Scientist: The target is a winged helix-turn-helix domain-containing protein from an Actinomycetes bacterium: MDGQSAELTPTEFKLLYTLAQQPGRVATRDELLQKIWGRRETHRDRTVDVFVGRLRDKIDRRASKHTFVQTRYGVGYKLEAVPK

The starting antibody Fv, numbered sequentially along each chain, is: VH: QVQLPESGPRLVKPSETLSLTCSVSGESISSSSLYYTWIRQHPGKGLEWIGNIFSTGLTDYSPSLKTRLTISIDTSKNQFYLRLNSATAADTAVYYCARDGLEDNPELNTVTVKMVWGQGTTVTVSS VL: DIVMTQSPLSLPVTPGEPASISCRSSQSLTLSSILNLLDWYLQKPGQSPQLLIYLASNRASGVPDRFSGSGSGTYFTLKISRVEAEDVGVYYCMQSRQLPRTFGQGTKVEIK

Predicted structure:
Amino acid sequence: MDGQSAELTPTEFKLLYTLAQQPGRVATRDELLQKIWGRRETHRDRTVDVFVGRLRDKIDRRASKHTFVQTRYGVGYKLEAVPK
Amino acid sequence: QVQLPESGPRLVKPSETLSLTCSVSGESISSSSLYYTWIRQHPGKGLEWIGNIFSTGLTDYSPSLKTRLTISIDTSKNQFYLRLNSATAADTAVYYCARDGLEDNPELNTVTVKMVWGQGTTVTVSS
Amino acid sequence: DIVMTQSPLSLPVTPGEPASISCRSSQSLTLSSILNLLDWYLQKPGQSPQLLIYLASNRASGVPDRFSGSGSGTYFTLKISRVEAEDVGVYYCMQSRQLPRTFGQGTKVEIK
């Protein structure tokens, strides 16, 4: 098995892996847009938010005791276990 | 096809600055999907993570080296750099640069991690 | 810092036989049920290290399927189902759960 989750799309995996490289550290929406989609347009660009939502549906929905994809409002997202 | 040769002085005197360059070929640093890292290997010992730099310029440093350490990037030259001030004999090691990246396979609809390493360069800190 | 402890430190093998290396961490490397922030590297004689396994169980690009990784929490295993002569070298585990990233001491695999 290649080890990539059978339920994550390639883009969702890229997002998860990118966040996992710096656990607990906030990645800005601009950073994620640039790293994963290769662009810097940030005004009204909801692409990162949409994919974070998809990732949450697949990761946090399955966890019984914690959520993992956290929002730092006005800044971005991070990977951190927080009790439900 | 991505290559990361390291270069710089092989001998550094104590208290001087250890400076290394990682020259990236086969891809643009500005289009890299993840990050570049420096790792060293002391004589007869294992691997030690030094720090990394993301394509955005954001850095992470080993806490034990942080006060002496600068990692930087020059996208116009397609290079990234290591500077370690106030060198001591404990800094004698083989220094590697590496790139952590993602490889798409559109035929299988998968993504895998592909890491590329330089060949390593030996730096000796001695008077 | 998270301490990574490998066992054994030296592993003589006969080609064609299985091999197993363990890695224990001083703190859990598990962030979620699918994220175990543990990688395995191989450094062949005279070469730079190369990534074998990422996130505990995923083979990196170009790595043969005789290599497999497993584990969670504080205990992880790398297995080689049938050792080949080209598999000799020093194997390292590394954690990326927190900074600084840290490596195990290495396991030297050599043909007996």

Colleague: All structures and outcomes here are computed rather than measured, so real binding may differ.

Scientist: Light-chain framework residue Tyr54 rests against target Phe13. Does Tyr54Trp weaken binding?

Colleague: Yes, it is predicted to. Tryptophan still meets Phe13, but the antibody shifts and heavy-chain Leu34 loses target Tyr17 and Thr18. The larger ring probably fits poorly.

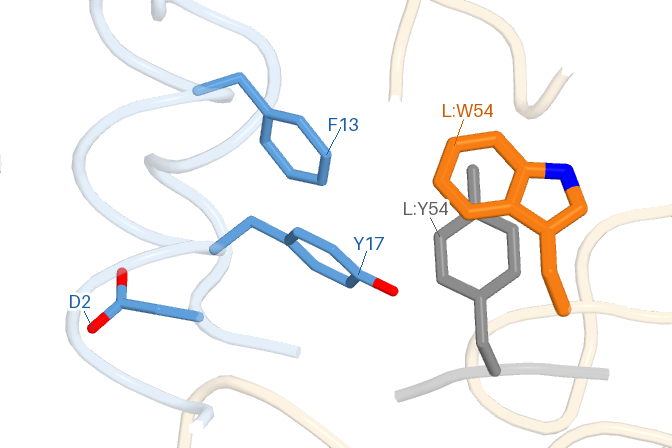
Light-chain Tyr54Trp, old side chain gray and new orange, with target Asp2, Phe13 and Tyr17 in blue. Each close-up shows one of several predicted models, with close polar atoms joined by dashes; some don't hold up in repeat predictions, and the text doesn't count them.

Scientist: Light-chain Asn58, in CDR-L2, touches target Gly3 and hydrogen-bonds to the Gln4 backbone. What is the prediction for Asn58Leu?

Colleague: Complex formation is predicted to be favored, so this becomes the parent sequence. Leucine lies against Gly3, Gln4 and Phe13. Covering that aromatic ring likely outweighs the lost hydrogen bond.

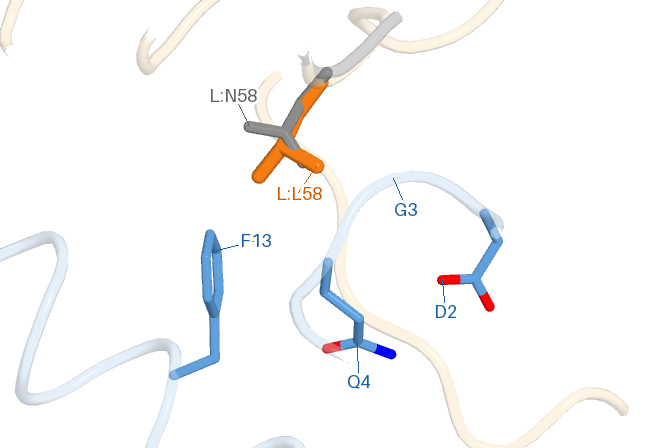
Light-chain Asn58Leu with target Gly3, Gln4 and Phe13.

Scientist: In heavy-chain CDR-H2, Thr56 has no stable contact, Leu58 grazes target Arg25, and Asp60 forms a salt bridge with it. Thr56Ser, Leu58Ser and Asp60Glu: good idea or bad?

Colleague: Good: predicted affinity rises, and all three carry forward. Ser56 meets target Glu31, Ser58 brushes Gln22 and Arg25, and Glu60 trades the salt bridge for a hydrogen bond to Gln22. Polar side chains may suit this polar patch, though no change is isolated.

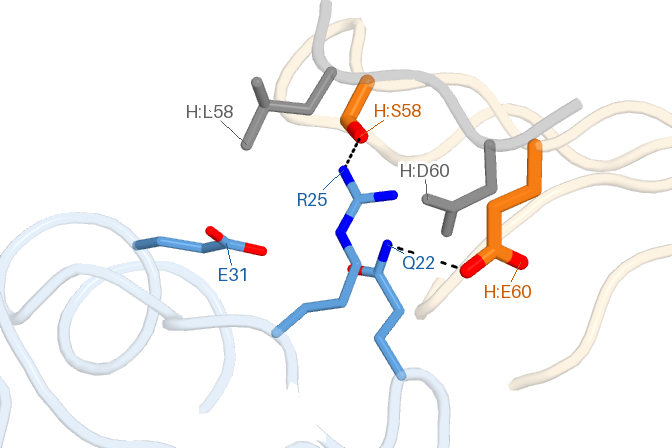
Heavy-chain Asp60Glu and Leu58Ser with target Gln22, Arg25 and Glu31.

Scientist: Heavy-chain Ser30 has no lasting contact, light-chain Leu35 touches target Leu16, and light-chain Arg101 hydrogen-bonds to the target's Gln21 backbone. Does combining Ser30Tyr, Leu35Ile and Arg101Tyr outperform the parent sequence?

Colleague: No, it is predicted to underperform badly. No reliable pose emerges, so contacts cannot explain it. Losing arginine's hydrogen bond is one possibility.

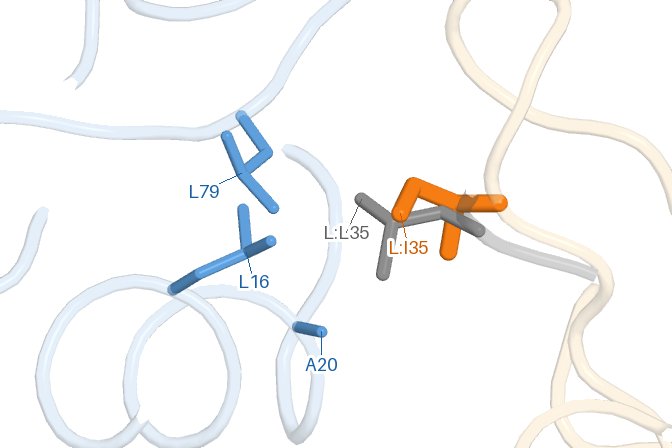
Light-chain Leu35Ile, overlaid on the earlier pose, with target Leu16, Ala20 and Leu79.

Scientist: Heavy-chain Phe54, in CDR-H2, leans on target Gln22. Does the Phe54His candidate bind more tightly?

Colleague: No, predicted binding is far weaker. Histidine meets target Lys35 instead, heavy-chain Glu60 loses its Gln22 hydrogen bond, and heavy-chain Leu34 leaves Tyr17 and Thr18. The smaller, more polar ring may fail to hold these loops in place.

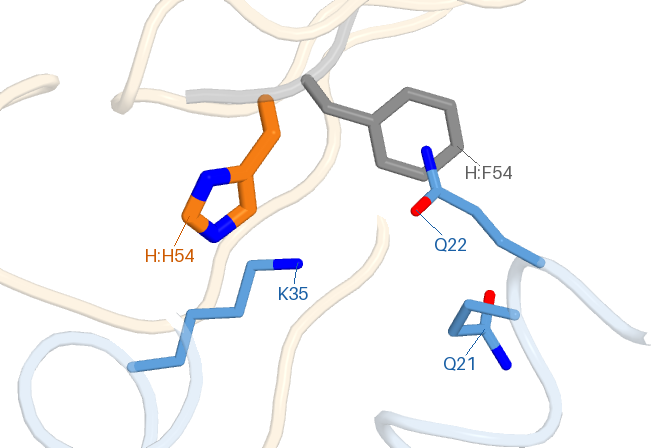
Heavy-chain Phe54His with target Gln21, Gln22 and Lys35.

Scientist: Heavy-chain Glu60 hydrogen-bonds to target Gln22, and light-chain Ile34, in CDR-L1, sits against target Leu16 and Ile59. Do Glu60Tyr and Ile34Tyr weaken binding?

Colleague: Yes, greatly, in the prediction. The antibody shifts. Tyr60 reaches target Gln22, Pro23 and Arg25, while Tyr34 leaves the hydrophobic patch for Ser5, Glu7 and Arg62. Tyrosine may be too large for that patch, though either change could be responsible.

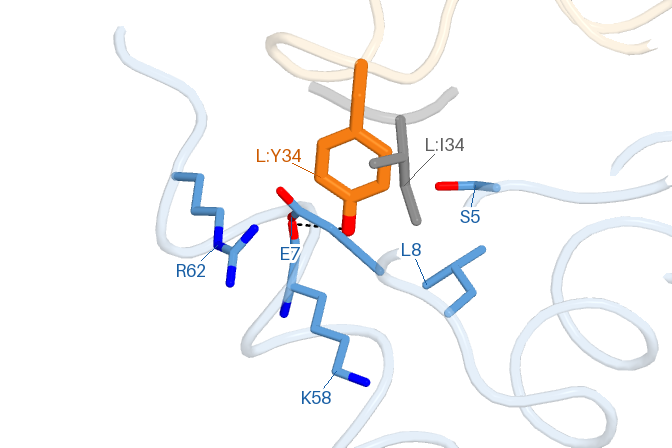
Light-chain Ile34Tyr, the old binder overlaid on the new pose, with target Ser5, Glu7, Lys58 and Arg62.

Scientist: In heavy-chain CDR-H3, Val111 contacts target Pro10, Phe13 and Lys14, and Val113 contacts Tyr17. What do Val111Phe and Val113Ile do to complex formation?

Colleague: It is predicted to be strongly disfavored, with no dependable pose. Both changes add bulk against a target helix, so crowding is plausible but unproven.

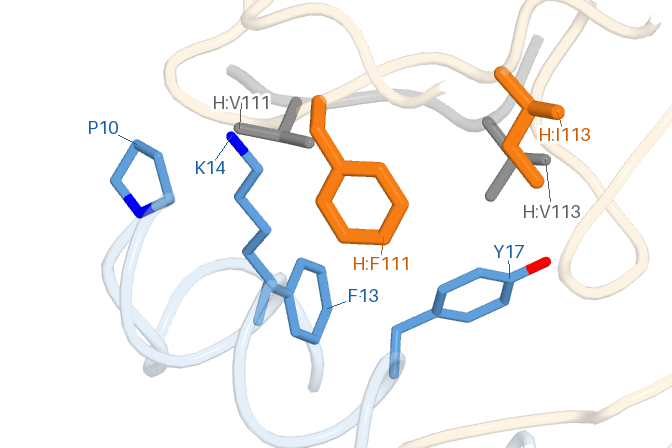
Heavy-chain Val111Phe and Val113Ile with target Pro10, Phe13, Lys14 and Tyr17.

Scientist: Light-chain Ile34 touches target Leu16 and Ile59. Is Ile34Leu a good idea or a bad one?

Colleague: Neither: predicted binding holds steady, and isoleucine stays. Leucine keeps both contacts and adds target Leu8. The patch apparently accepts either aliphatic shape.

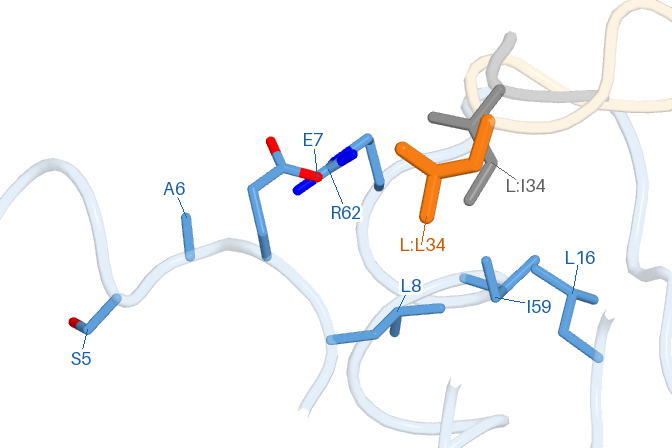
Light-chain Ile34Leu with target Leu8, Leu16 and Ile59.

Scientist: In heavy-chain CDR-H1, Leu34 covers target Tyr17 and Thr18, and Tyr35 touches Gln21. Is it correct that Leu34Lys with Tyr35Phe outperforms the parent sequence?

Colleague: No, it is predicted to underperform. Phe35 keeps Gln21, but Lys34 finds no stable partner. Losing leucine's nonpolar packing is the likelier cause.

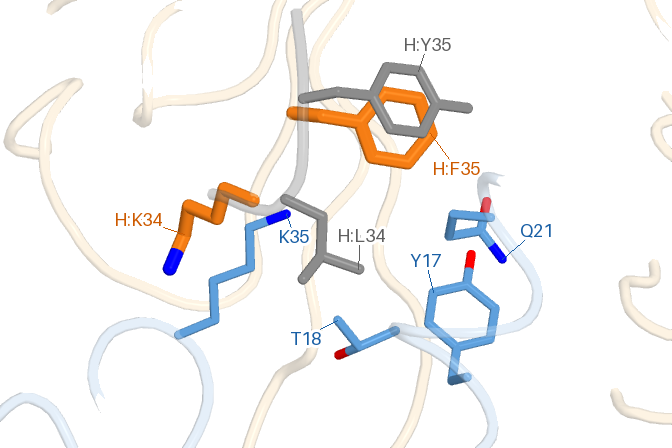
Heavy-chain Leu34Lys and Tyr35Phe with target Tyr17, Thr18 and Gln21.

Scientist: Heavy-chain Leu34 meets target Tyr17 and Thr18, heavy-chain Ser56 meets Glu31, and light-chain Leu31 meets Leu79. Do Leu34Glu, Ser56Arg and Leu31Trp together tighten binding?

Colleague: No, modelled binding is much weaker. Glu34 and Arg56 form salt bridges with target Lys35 and Asp30, and Trp31 spreads across Phe68 and Leu79 to Ala81. But the antibody shifts, loses contacts with target Gln21 and Gln22, and puts Arg56 near the like-charged target Arg40. The gains apparently cannot compensate.

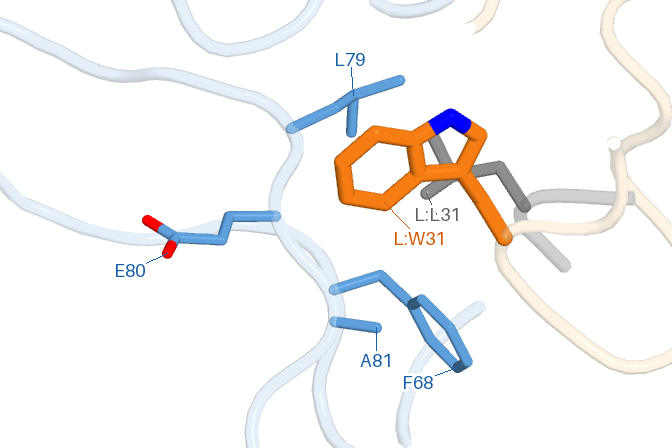
Light-chain Leu31Trp with target Phe68, Leu79, Glu80 and Ala81.

Scientist: Heavy-chain Ser32 has no stable contact, and heavy-chain Asp100, in CDR-H3, touches and hydrogen-bonds to target Tyr17. Do Ser32Asn and Asp100Leu weaken binding?

Colleague: No, they are predicted to strengthen it, and both join the parent sequence. Leu100 lies against Tyr17, Asn32 grazes target Lys35, and heavy-chain Ser31 and Ser58 gain hydrogen bonds to Lys35 and Gln22. Removing a charge beside the ring may help, but the changes are not separated.

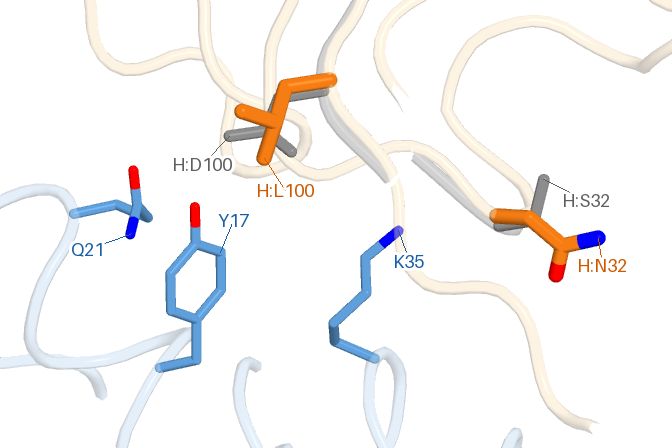
Heavy-chain Asp100Leu and Ser32Asn with target Tyr17, Gln21 and Lys35.

Scientist: Heavy-chain Ser33 makes a backbone hydrogen bond to target Lys35, heavy-chain Leu102 touches Lys14 and Tyr17, and light-chain Leu31 touches Leu79. What is expected from Ser33Gly, Leu102Trp and Leu31Ile?

Colleague: Complex formation is predicted to be disfavored. Trp102 adds target Phe13 and Ile31 adds Pro23, but Gly33 loses contact, and the hydrogen bonds from heavy-chain Ser31 and Ser58 disappear. Glycine's flexibility may loosen CDR-H1.

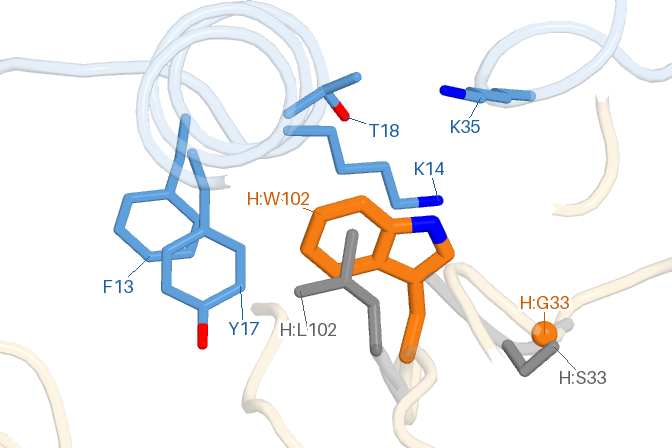
Heavy-chain Leu102Trp and Ser33Gly with target Phe13, Lys14, Tyr17 and Lys35.

Scientist: Heavy-chain Leu100 touches target Tyr17, light-chain Ile34 touches Leu16 and Ile59, and light-chain Leu35 touches Leu16 and Ala20. Leu100Ser, Ile34Val and Leu35Val: good idea or bad?

Colleague: Neither: expected binding is level, so the parent sequence stands. Ser100 only skims Tyr17, Val34 moves to target Gln4, and Val35 keeps Leu16. These positions seem to tolerate smaller residues, so Leu100's packing may be dispensable.

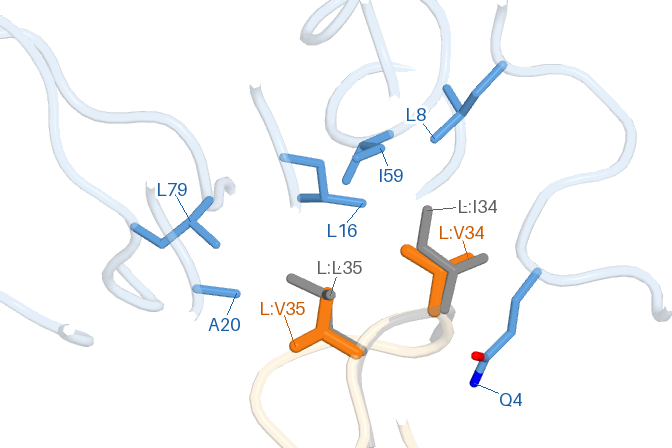
Light-chain Ile34Val and Leu35Val with target Gln4, Leu16, Ala20 and Ile59.

Scientist: Light-chain Leu35 contacts target Leu16 and Ala20. Does Leu35Val alone outperform the parent sequence?

Colleague: No, predicted performance is on par, and leucine stays. Valine keeps Leu16 but loses Ala20, suggesting that contact matters little.

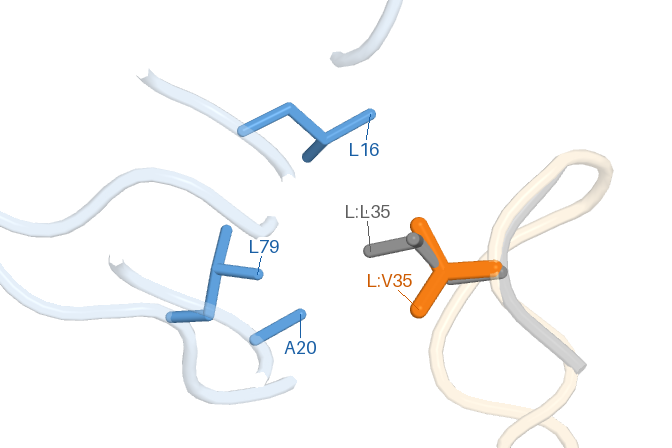
Light-chain Leu35Val with target Leu16, Ala20 and Leu79.

Scientist: Heavy-chain Leu100 and Asn109 touch target Tyr17 and Pro10 respectively, and light-chain Ser96 grazes Pro23. Does a candidate with Leu100Ala, Asn109Ser and Ser96Asp bind more tightly?

Colleague: No, predicted binding is far weaker, and no trustworthy pose shows why. Serine was tolerated at position 100, which casts some suspicion on the other two changes.

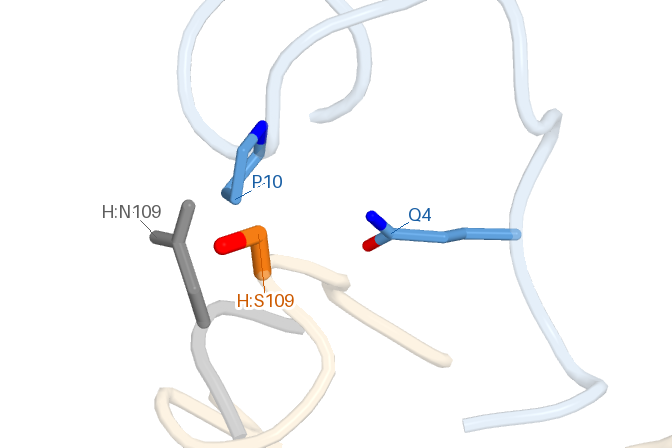
Heavy-chain Asn109Ser, overlaid on the earlier pose, with target Gln4 and Pro10.

Scientist: Which sequence is best overall?

Colleague: The one with light-chain Asn58Leu and heavy-chain Ser32Asn, Thr56Ser, Leu58Ser, Asp60Glu and Asp100Leu, predicted to bind far better than the start: VH: QVQLPESGPRLVKPSETLSLTCSVSGESISSNSLYYTWIRQHPGKGLEWIGNIFSSGSTEYSPSLKTRLTISIDTSKNQFYLRLNSATAADTAVYYCARLGLEDNPELNTVTVKMVWGQGTTVTVSS VL: DIVMTQSPLSLPVTPGEPASISCRSSQSLTLSSILNLLDWYLQKPGQSPQLLIYLASLRASGVPDRFSGSGSGTYFTLKISRVEAEDVGVYYCMQSRQLPRTFGQGTKVEIK

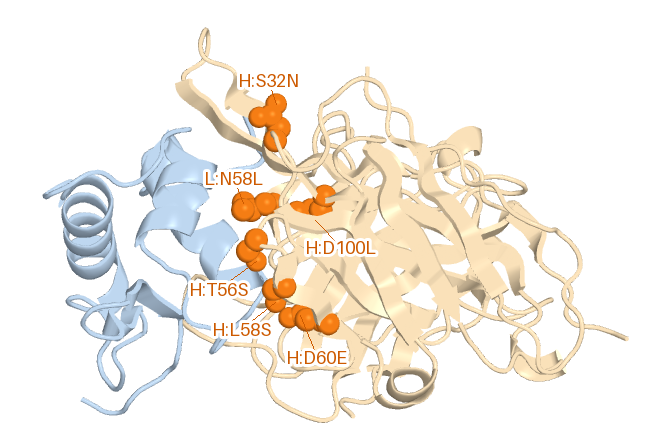
The final complex, target pale blue and binder pale orange, with changed side chains as orange spheres.

Scientist: What does this target want from a binder?

Colleague: The predictions favor mostly nonpolar cover for the target helix bearing Phe13 and Tyr17: heavy-chain Leu34, Leu102, Val111 and Val113, light-chain Tyr54 and Leu58, and an uncharged residue at heavy-chain 100. They favor aliphatic residues at light-chain 34 and 35 near target Leu16. Around target Gln22 and Arg25, they favor heavy-chain Phe54 beside polar Ser56, Ser58 and Glu60.

They disfavor tryptophan at light-chain 54 and histidine at heavy-chain 54. Less certainly, because the changes came in groups, they argue against charge at heavy-chain 34, tyrosine at light-chain 34 and extra bulk at heavy-chain 111 and 113.